The target is cytochrome c from Sphingomonadales: MKKMLILAALVGLTASPAQAEHWDVIGTKLKDTCPIGKYMAIVKDFNQWGRSYGYTATILTPIQDQDQTMFWWIGKTENAAKFGAAWDAWRDGLSDPNSTPAKLQARFADCATNHSRSGYDAW

The starting binder is a nanobody (VHH): DVQLVESGGGLVQAGGSLGLSCAASGTIGKIYRVGWYRQAPGKQREMVATSSFAGVIIYADSAKGRFTISRDNAKNTVYLQMNSLKPEDTAVYYCNYQLELRAGVTEDYWGQGTQVTVSS

This is the structural model for those sequences.
């Protein structure tokens, strides 16, 4: 009786293993033509688009760092599969100049240069 | 390596027109964005016109309605047609190619510049 109840309860309660949150980490520098306020406005519009795909960006500006001109884009999704879906939606949108991704990409490109990009599992 | 050569600058009277071109050669790879910037003496460099990978075009307010960016991808060349020129347009004009090194990582390349002088 205890073995049957434990098996059913444990399997039912533990059937959904935890998934790592995915972190999409981009090292970015602003161009001379782009003050931080202009960049943050683009980020706000990006996050409006990203909500549909479960992707949210947070910007880390340096307080204490070796390079005070480098800031970090921290894009988060619930898991790597959600990141993959967001990535595909962004890439596919870039083929249409009237799409939100294409318009955002153009605004980001005028404003910043991406020097590195890495993906992480976050536990 | 990428080499950029601008041409078409010169002296023109106010109200006149000039066409700039920028030919890119070498290992171009994937183009993320191309464009034109300018810098007048004692001023910061400013964007004039850009064209993204998808063909989204952005103009500075000072250029809208007077300047036209275009490109010929087969020749790896970007153009800037400047009409109704004003003395305030006097500057060194630079072409810029932003190339993608790998997914999500880019590098900017600049030409040496071409002088545009608009006399009143």
């Amino acid at each position: 009786m205890k073995k049957m109840l434990i098996l059913a309860a444990l399997v039912g309660l533990t059937a959904s293993p935890a998934q790592a949150e995915h972190w999409d980490v981009i090292g970015t520098k602003l161009k001379d033509t782009c003050p931080i306020g202009k960049y943050m406005a683009i980020v706000k519009d990006f996050n409006q688009w990203g909500r549909s795909y479960g992707y949210t960006a947070t910007i880390l500006t340096p307080i204490q760092d070796q390079d005070q001109t480098m800031f970090w884009w921290i894009g988060k999704t619930e898991n790597a599969a959600k990141f993959g879906a967001a990535w595909d939606a962004w890439r596919d949108g870039l083929s249409d100049p009237n799409s939100t991704p294409a318009k955002l990409q153009a605004r980001f490109a005028d404003c910043a240069t991406n020097h590195s990009r890495s993906g992480y599992d976050a536990w | 390596d990428v080499q950029l050569v601008e041409s078409g600058g010169g002296l023109v009277q106010a109200g006149g027109s000039l066409g700039l071109s920028c030919a890119a050669s070498g290992t171009i790879g994937k183009i993320y964005r191309v464009g034109w910037y300018r810098q007048a003496p004692g001023k910061q460099r400013e964007m004039v016109a850009t064209s993204s990978f998808a063909g989204v075009i952005i103009y500075a307010d000072s250029a809208k309605g007077r300047f036209t960016i275009s490109r010929d991808n087969a020749k790896n060349t970007v153009y800037l047609q400047m009409n109704s020129l004003k003395p305030e347009d006097t500057a060194v004009y630079y072409c810029n190619y932003q190339l993608e090194l790998r997914a999500g990582v880019t590098e900017d390349y600049w030409g040496q510049g071409t002088q545009v002088t608009v006399s009143s």

The site centres on a helical stretch of the target, from Ala102 to Asp110, and the following strand, from Ala112 to Arg117. Target Trp87, Leu94, Pro97 and the loop from Lys31 to Thr33 complete it. Both chains are numbered sequentially, without an antibody numbering scheme.

All structures and outcomes here are computational predictions, untested by experiment. Each variant is made by substitution in the parent sequence, meaning the best binder design so far.

## Variant 1: positions 53 and 103

The substitutions are Phe53 to Leu in CDR2 and Ala103 to Phe in CDR3. Phe53 grazes target Gln105, while Ala103 rests against target Trp87. With both in place, predicted binding is stronger than for the starting sequence.

Leu53 lightly touches target Leu94 and Gln105, Phe103 contacts target Trp87 and Arg117, and binder Gln98 gains a hydrogen bond to target Lys31. Neither substitution can be credited alone, and both are carried forward.

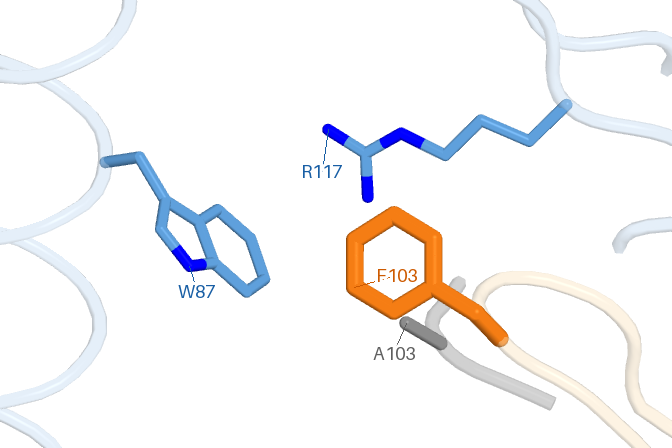
Ala103 to Phe beside target Trp87 and Arg117, with the old side chain gray, the new one orange and target residues blue. In every panel, a dashed line is a polar contact in that particular model; some don't hold up in repeat predictions, and the text doesn't count them.

## Variant 2: positions 32 and 104

Tyr32 to Phe in CDR1 accompanies Gly104 to Lys in CDR3. Tyr32 lies against target Gln105 and Ala109, its backbone hydrogen bonding to the glutamine; Gly104 skims target Asn114, Ser116 and Arg117. If these substitutions go ahead, the parent sequence is predicted to be the far better binder.

No reliable pose emerges. Lysine may crowd the strand or repel target Arg117, but the loss of the tyrosine hydroxyl could also matter.

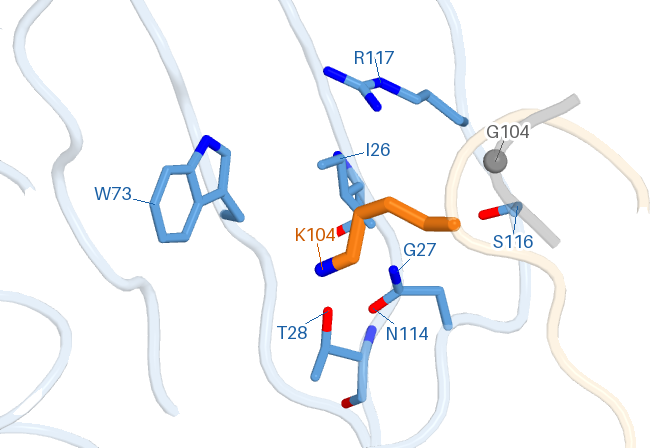
Gly104 to Lys, overlaid on the parent pose, near target Asn114, Ser116 and Arg117.

## Variant 3: position 54

Ala54 to Met enlarges a CDR2 residue nestled against target Leu94 and Ala102. Under this substitution, the modelled interface becomes much weaker.

The binder cannot be confidently placed, suggesting that this hydrophobic spot accommodates a methyl group but not a long side chain.

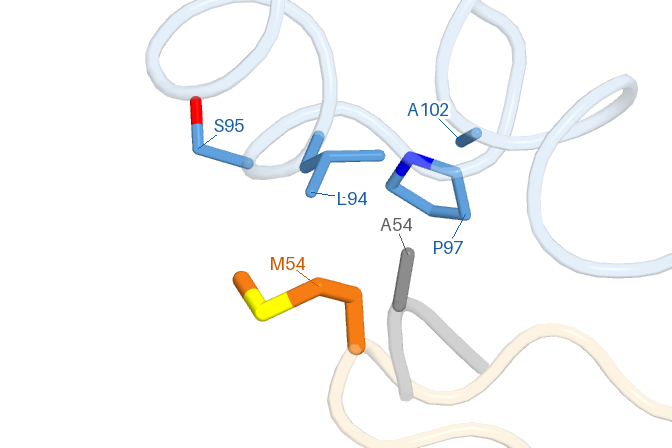
Ala54 to Met among target Leu94, Ser95, Pro97 and Ala102.

## Variant 4: positions 50 and 106

Thr50 to Arg in CDR2 is paired with Thr106 to Met in CDR3. Thr50 contacts and hydrogen bonds to target Asp110, while Thr106 bonds to the backbone of target Asn114 through both backbone and side chain. As a result of the pair, predicted affinity decreases sharply.

There is no dependable pose. Although arginine could complement aspartate, both substitutions replace a compact hydrogen-bonding group with something that may not fit.

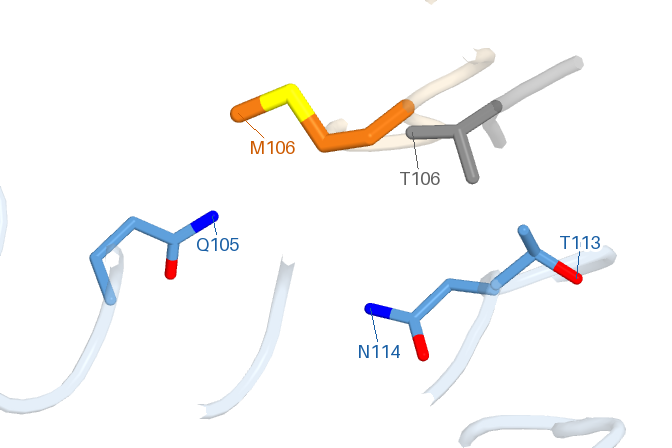
Thr106 to Met near target Gln105, Thr113 and Asn114.

## Variant 5: positions 52 and 98

Here Ser52 to Ala in CDR2 joins Gln98 to Leu in CDR3. Ser52 sits against target Ala106; Gln98 hydrogen bonds to target Lys31 and the backbone of target Ala112. With these in place, computed binding is stronger than for the parent sequence.

Ala52 still touches target Ala106, Leu98 meets target Ala109, and Leu53 gains packing and a backbone hydrogen bond with target Gln105. Binder Tyr32 and Val105 lose packing contacts. Nonpolar side chains plausibly suit the helix's alanines well enough to offset the losses. Both substitutions are kept.

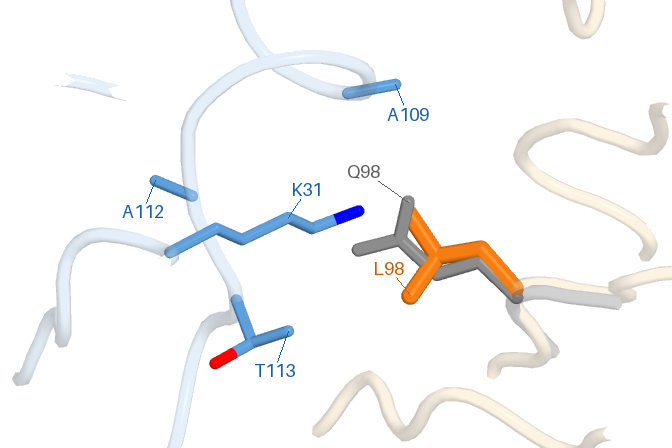
Gln98 to Leu beside target Lys31, Ala109, Ala112 and Thr113.

## Variant 6: positions 33 and 108

The substitutions are Arg33 to Gly in CDR1 and Asp108 to Tyr in CDR3. Arg33 touches target Ala109 and bonds to its backbone, close to the positive charge of target Lys31. Asp108 forms a salt bridge with that lysine. If both go ahead, the parent sequence is expected to bind much better than the variant.

No convincing pose is found. The missing salt bridge, the space left by glycine, or both may be responsible.

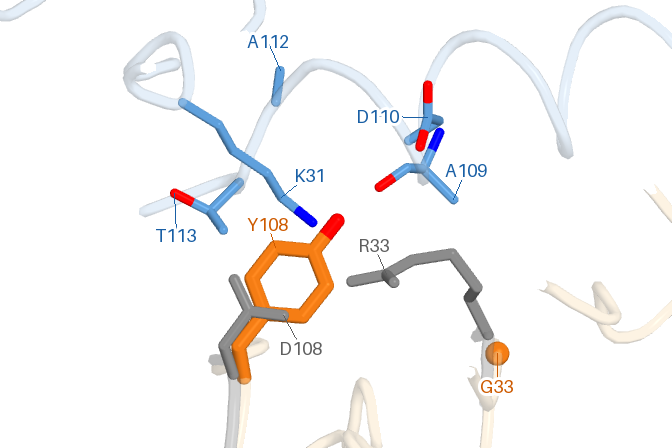
Arg33 to Gly and Asp108 to Tyr, overlaid on the parent pose, near target Lys31, Ala109 and Thr113.

## Variant 7: positions 98 and 103

Leu98 to Ser is combined with Phe103 to Arg. Leu98 contacts target Ala109, and Phe103 contacts target Trp87 and Arg117. Under these substitutions, the predicted interface becomes weaker.

Ser98 only brushes target Lys31, while Arg103 retains target Trp87 but loses target Arg117. Packing also shifts elsewhere. Loss of the leucine's hydrophobic contact is a plausible cause, though it is not isolated here.

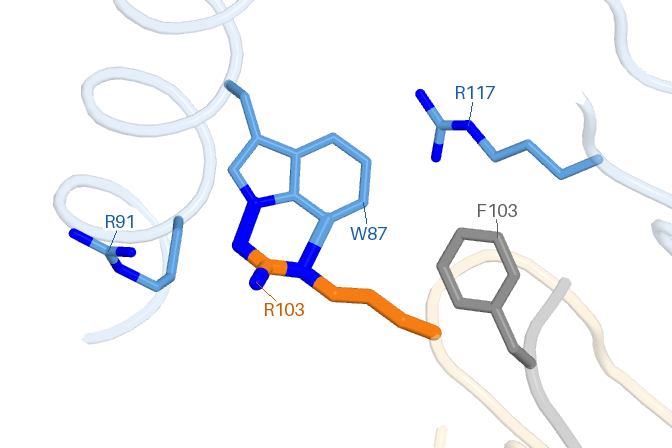
Phe103 to Arg near target Trp87, Arg91 and Arg117.

## Variant 8: position 33

Arg33 to Leu replaces the residue that bonds to the backbone of target Ala109 and lies near target Lys31. As a result, predicted affinity increases.

Leu33 fits against target Ala109 and Asp110. In the framework, Tyr37 gains contact with target Thr33 and a hydrogen bond to target Asp110, and Arg45 forms a salt bridge with target Asp32. Phe103 loses touch with target Arg117. Leucine probably relieves charge repulsion while preserving packing that glycine cannot supply. It enters the parent sequence.

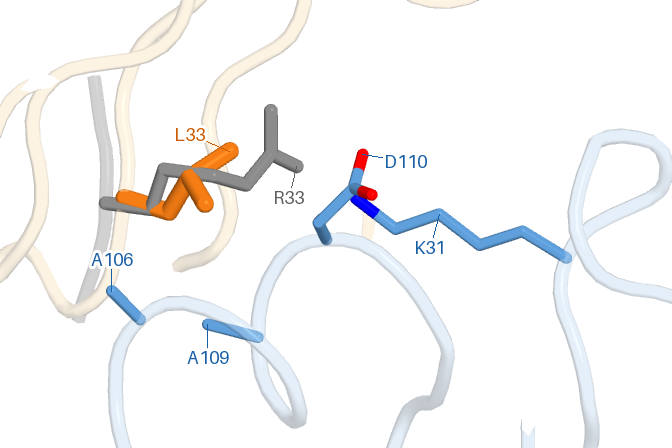
Arg33 to Leu beside target Lys31, Ala106, Ala109 and Asp110.

## Variant 9: position 53

Leu53 to Val shortens a residue that leans on target Gln105 and bonds to it through the binder backbone. With valine in place, modelled binding is weaker than for the parent sequence.

Val53 keeps the packing but loses the hydrogen bond, perhaps because branching next to the backbone alters the local geometry.

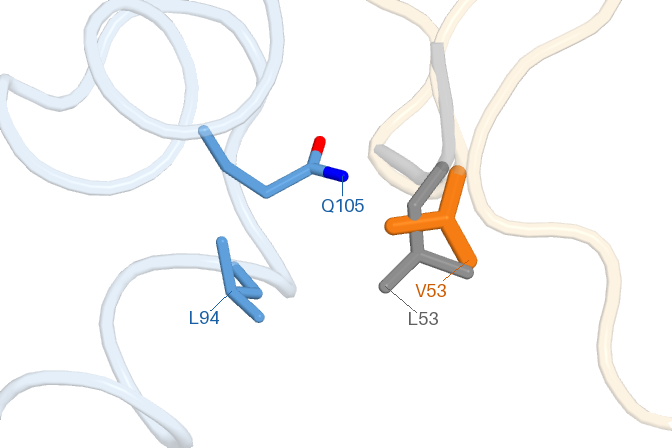
Leu53 to Val beside target Leu94 and Gln105.

## Variant 10: positions 54 and 108

Ala54 to Gly comes with Asp108 to Thr. Ala54 contacts target Leu94 and Ala102; Asp108 touches target Thr113 and pairs with target Lys31. If these go ahead, the parent sequence remains by far the better predicted binder.

The pose is uncertain. Glycine removes a packing methyl group and threonine removes the salt bridge's negative charge, so either could contribute.

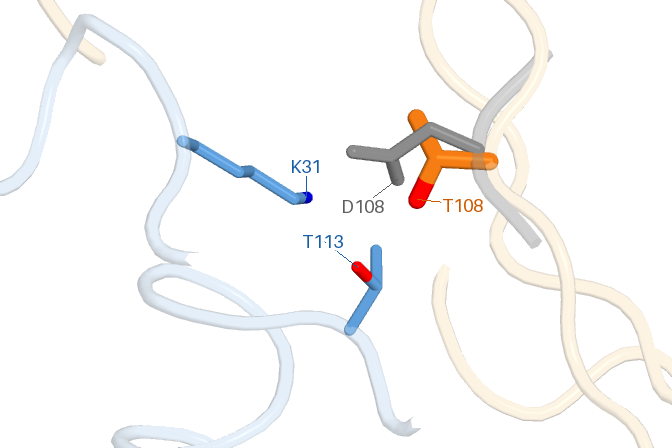
Asp108 to Thr, overlaid on the parent pose, near target Lys31 and Thr113.

## Variant 11: position 103

Phe103 to Ser replaces the ring resting on target Trp87. Under this substitution, the computed interface becomes neither appreciably stronger nor weaker.

Ser103 makes only glancing contact with the tryptophan, while binder Tyr37 gains a hydrogen bond to target Lys31. The ring appears dispensable in this background, although the parent sequence retains it.

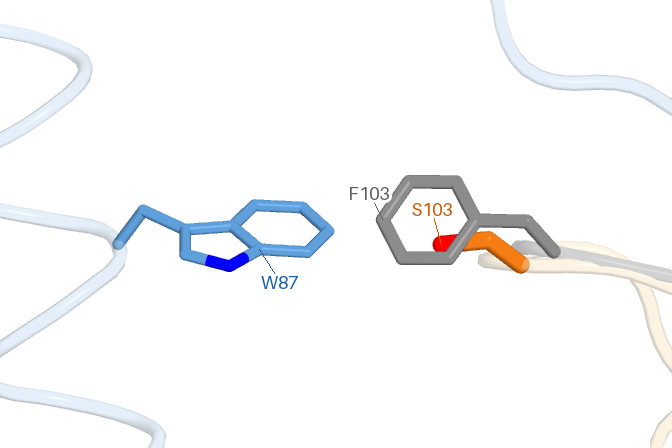
Phe103 to Ser beside target Trp87.

## Variant 12: positions 98 and 104

Leu98 to Lys accompanies Gly104 to Arg. Leu98 now lies against target Ala109 and Thr113, and Gly104 grazes target Asn114 and Arg117. As a result of these substitutions, expected affinity falls steeply.

No trustworthy pose results. Both add long, positive side chains near a surface already bearing target Lys31 and Arg117, so repulsion or crowding is plausible.

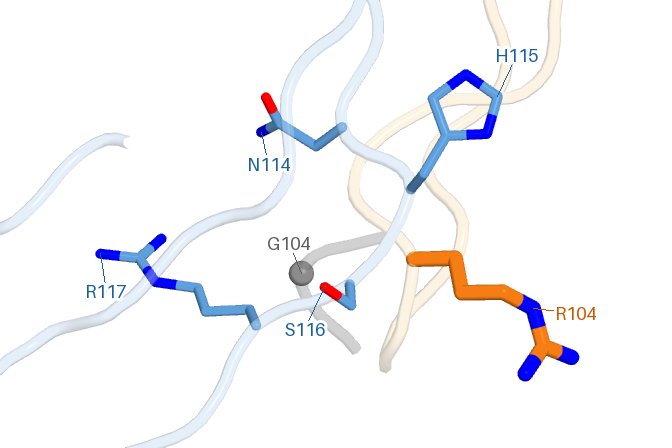
Gly104 to Arg, overlaid on the parent pose, along target Asn114, His115, Ser116 and Arg117.

## Variant 13: position 98

Leu98 to Gly removes the side chain touching target Ala109 and Thr113. With glycine in place, predicted binding is weaker than for the parent sequence.

Gly98 makes no persistent contact, and binder Leu33 and Ala54 each lose some packing. This single substitution supports a need for nonpolar bulk here, consistent with the serine and lysine variants.

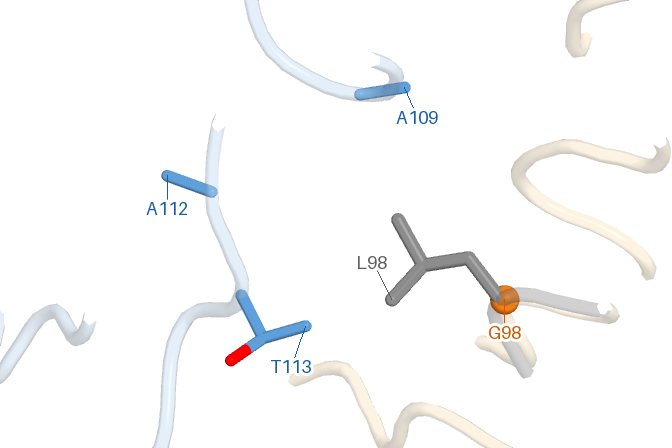
Leu98 to Gly near target Ala109, Ala112 and Thr113.

## Variant 14: positions 54 and 105

Ala54 to Phe is paired with Val105 to His in CDR3. Ala54 touches target Leu94 and Ala102, and Val105 touches target His115 and Ser116. If both go ahead, the parent sequence is predicted to be the much better binder.

Phe54 contacts target Leu94 and Ser95, while His105 rests on target His115 and bonds to its backbone. The salt bridge of binder Arg45 and the backbone hydrogen bond of binder Leu53 disappear. Bulk at position 54 may displace the binder, in line with the methionine result, though histidine could contribute.

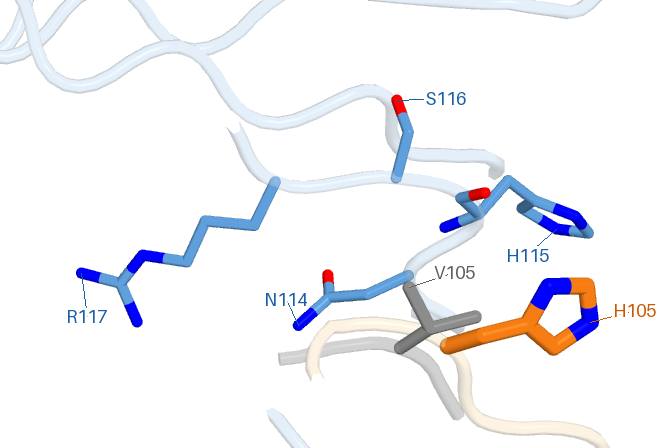
Val105 to His along target Asn114, His115, Ser116 and Arg117.

## Variant 15: position 101

Leu101 to Ile alters a CDR3 residue with no lasting target contact. After this substitution, predicted affinity holds roughly level.

Ile101 likewise makes no consistent contact, which probably explains the neutral result. The parent sequence is unchanged.

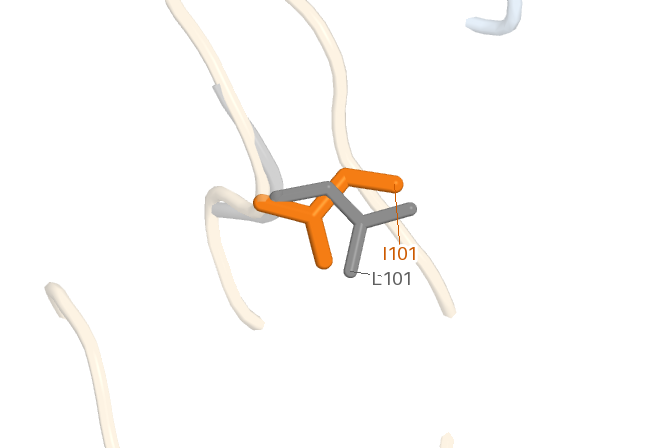
Leu101 to Ile, with no target residue close enough to draw.

## What the target favors

The best design carries Arg33 to Leu, Ser52 to Ala, Phe53 to Leu, Gln98 to Leu and Ala103 to Phe. It has a confidently modelled interface and is predicted to bind far better than the starting nanobody.

Its sequence is: DVQLVESGGGLVQAGGSLGLSCAASGTIGKIYLVGWYRQAPGKQREMVATSALAGVIIYADSAKGRFTISRDNAKNTVYLQMNSLKPEDTAVYYCNYLLELRFGVTEDYWGQGTQVTVSS

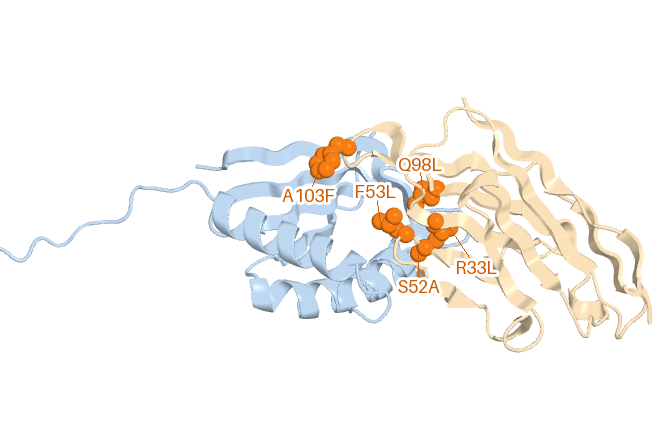
The final complex, with the target pale blue, the binder pale orange and side chains differing from the start as orange spheres.

The predictions favor closely fitted nonpolar side chains along the target helix: leucines at binder positions 33 and 98 around target Ala109, alanines at 52 and 54, and leucine rather than valine at 53. Binder Val56 and Ile58 extend this surface but are not varied. Positions 101 and 103 appear more tolerant.

Polar contacts border this patch. The favored design pairs Asp108 with target Lys31, Thr106 with the backbone of target Asn114, Tyr37 with target Asp110, and Arg45 with target Asp32.

The predictions discourage bulk at binder position 54, positive charge at 33 and removal of the side chain at 98. They also suggest keeping binder Thr50, Val105, Thr106 and Asp108 and avoiding long, positive residues in place of Gly104, although that evidence comes only from paired substitutions.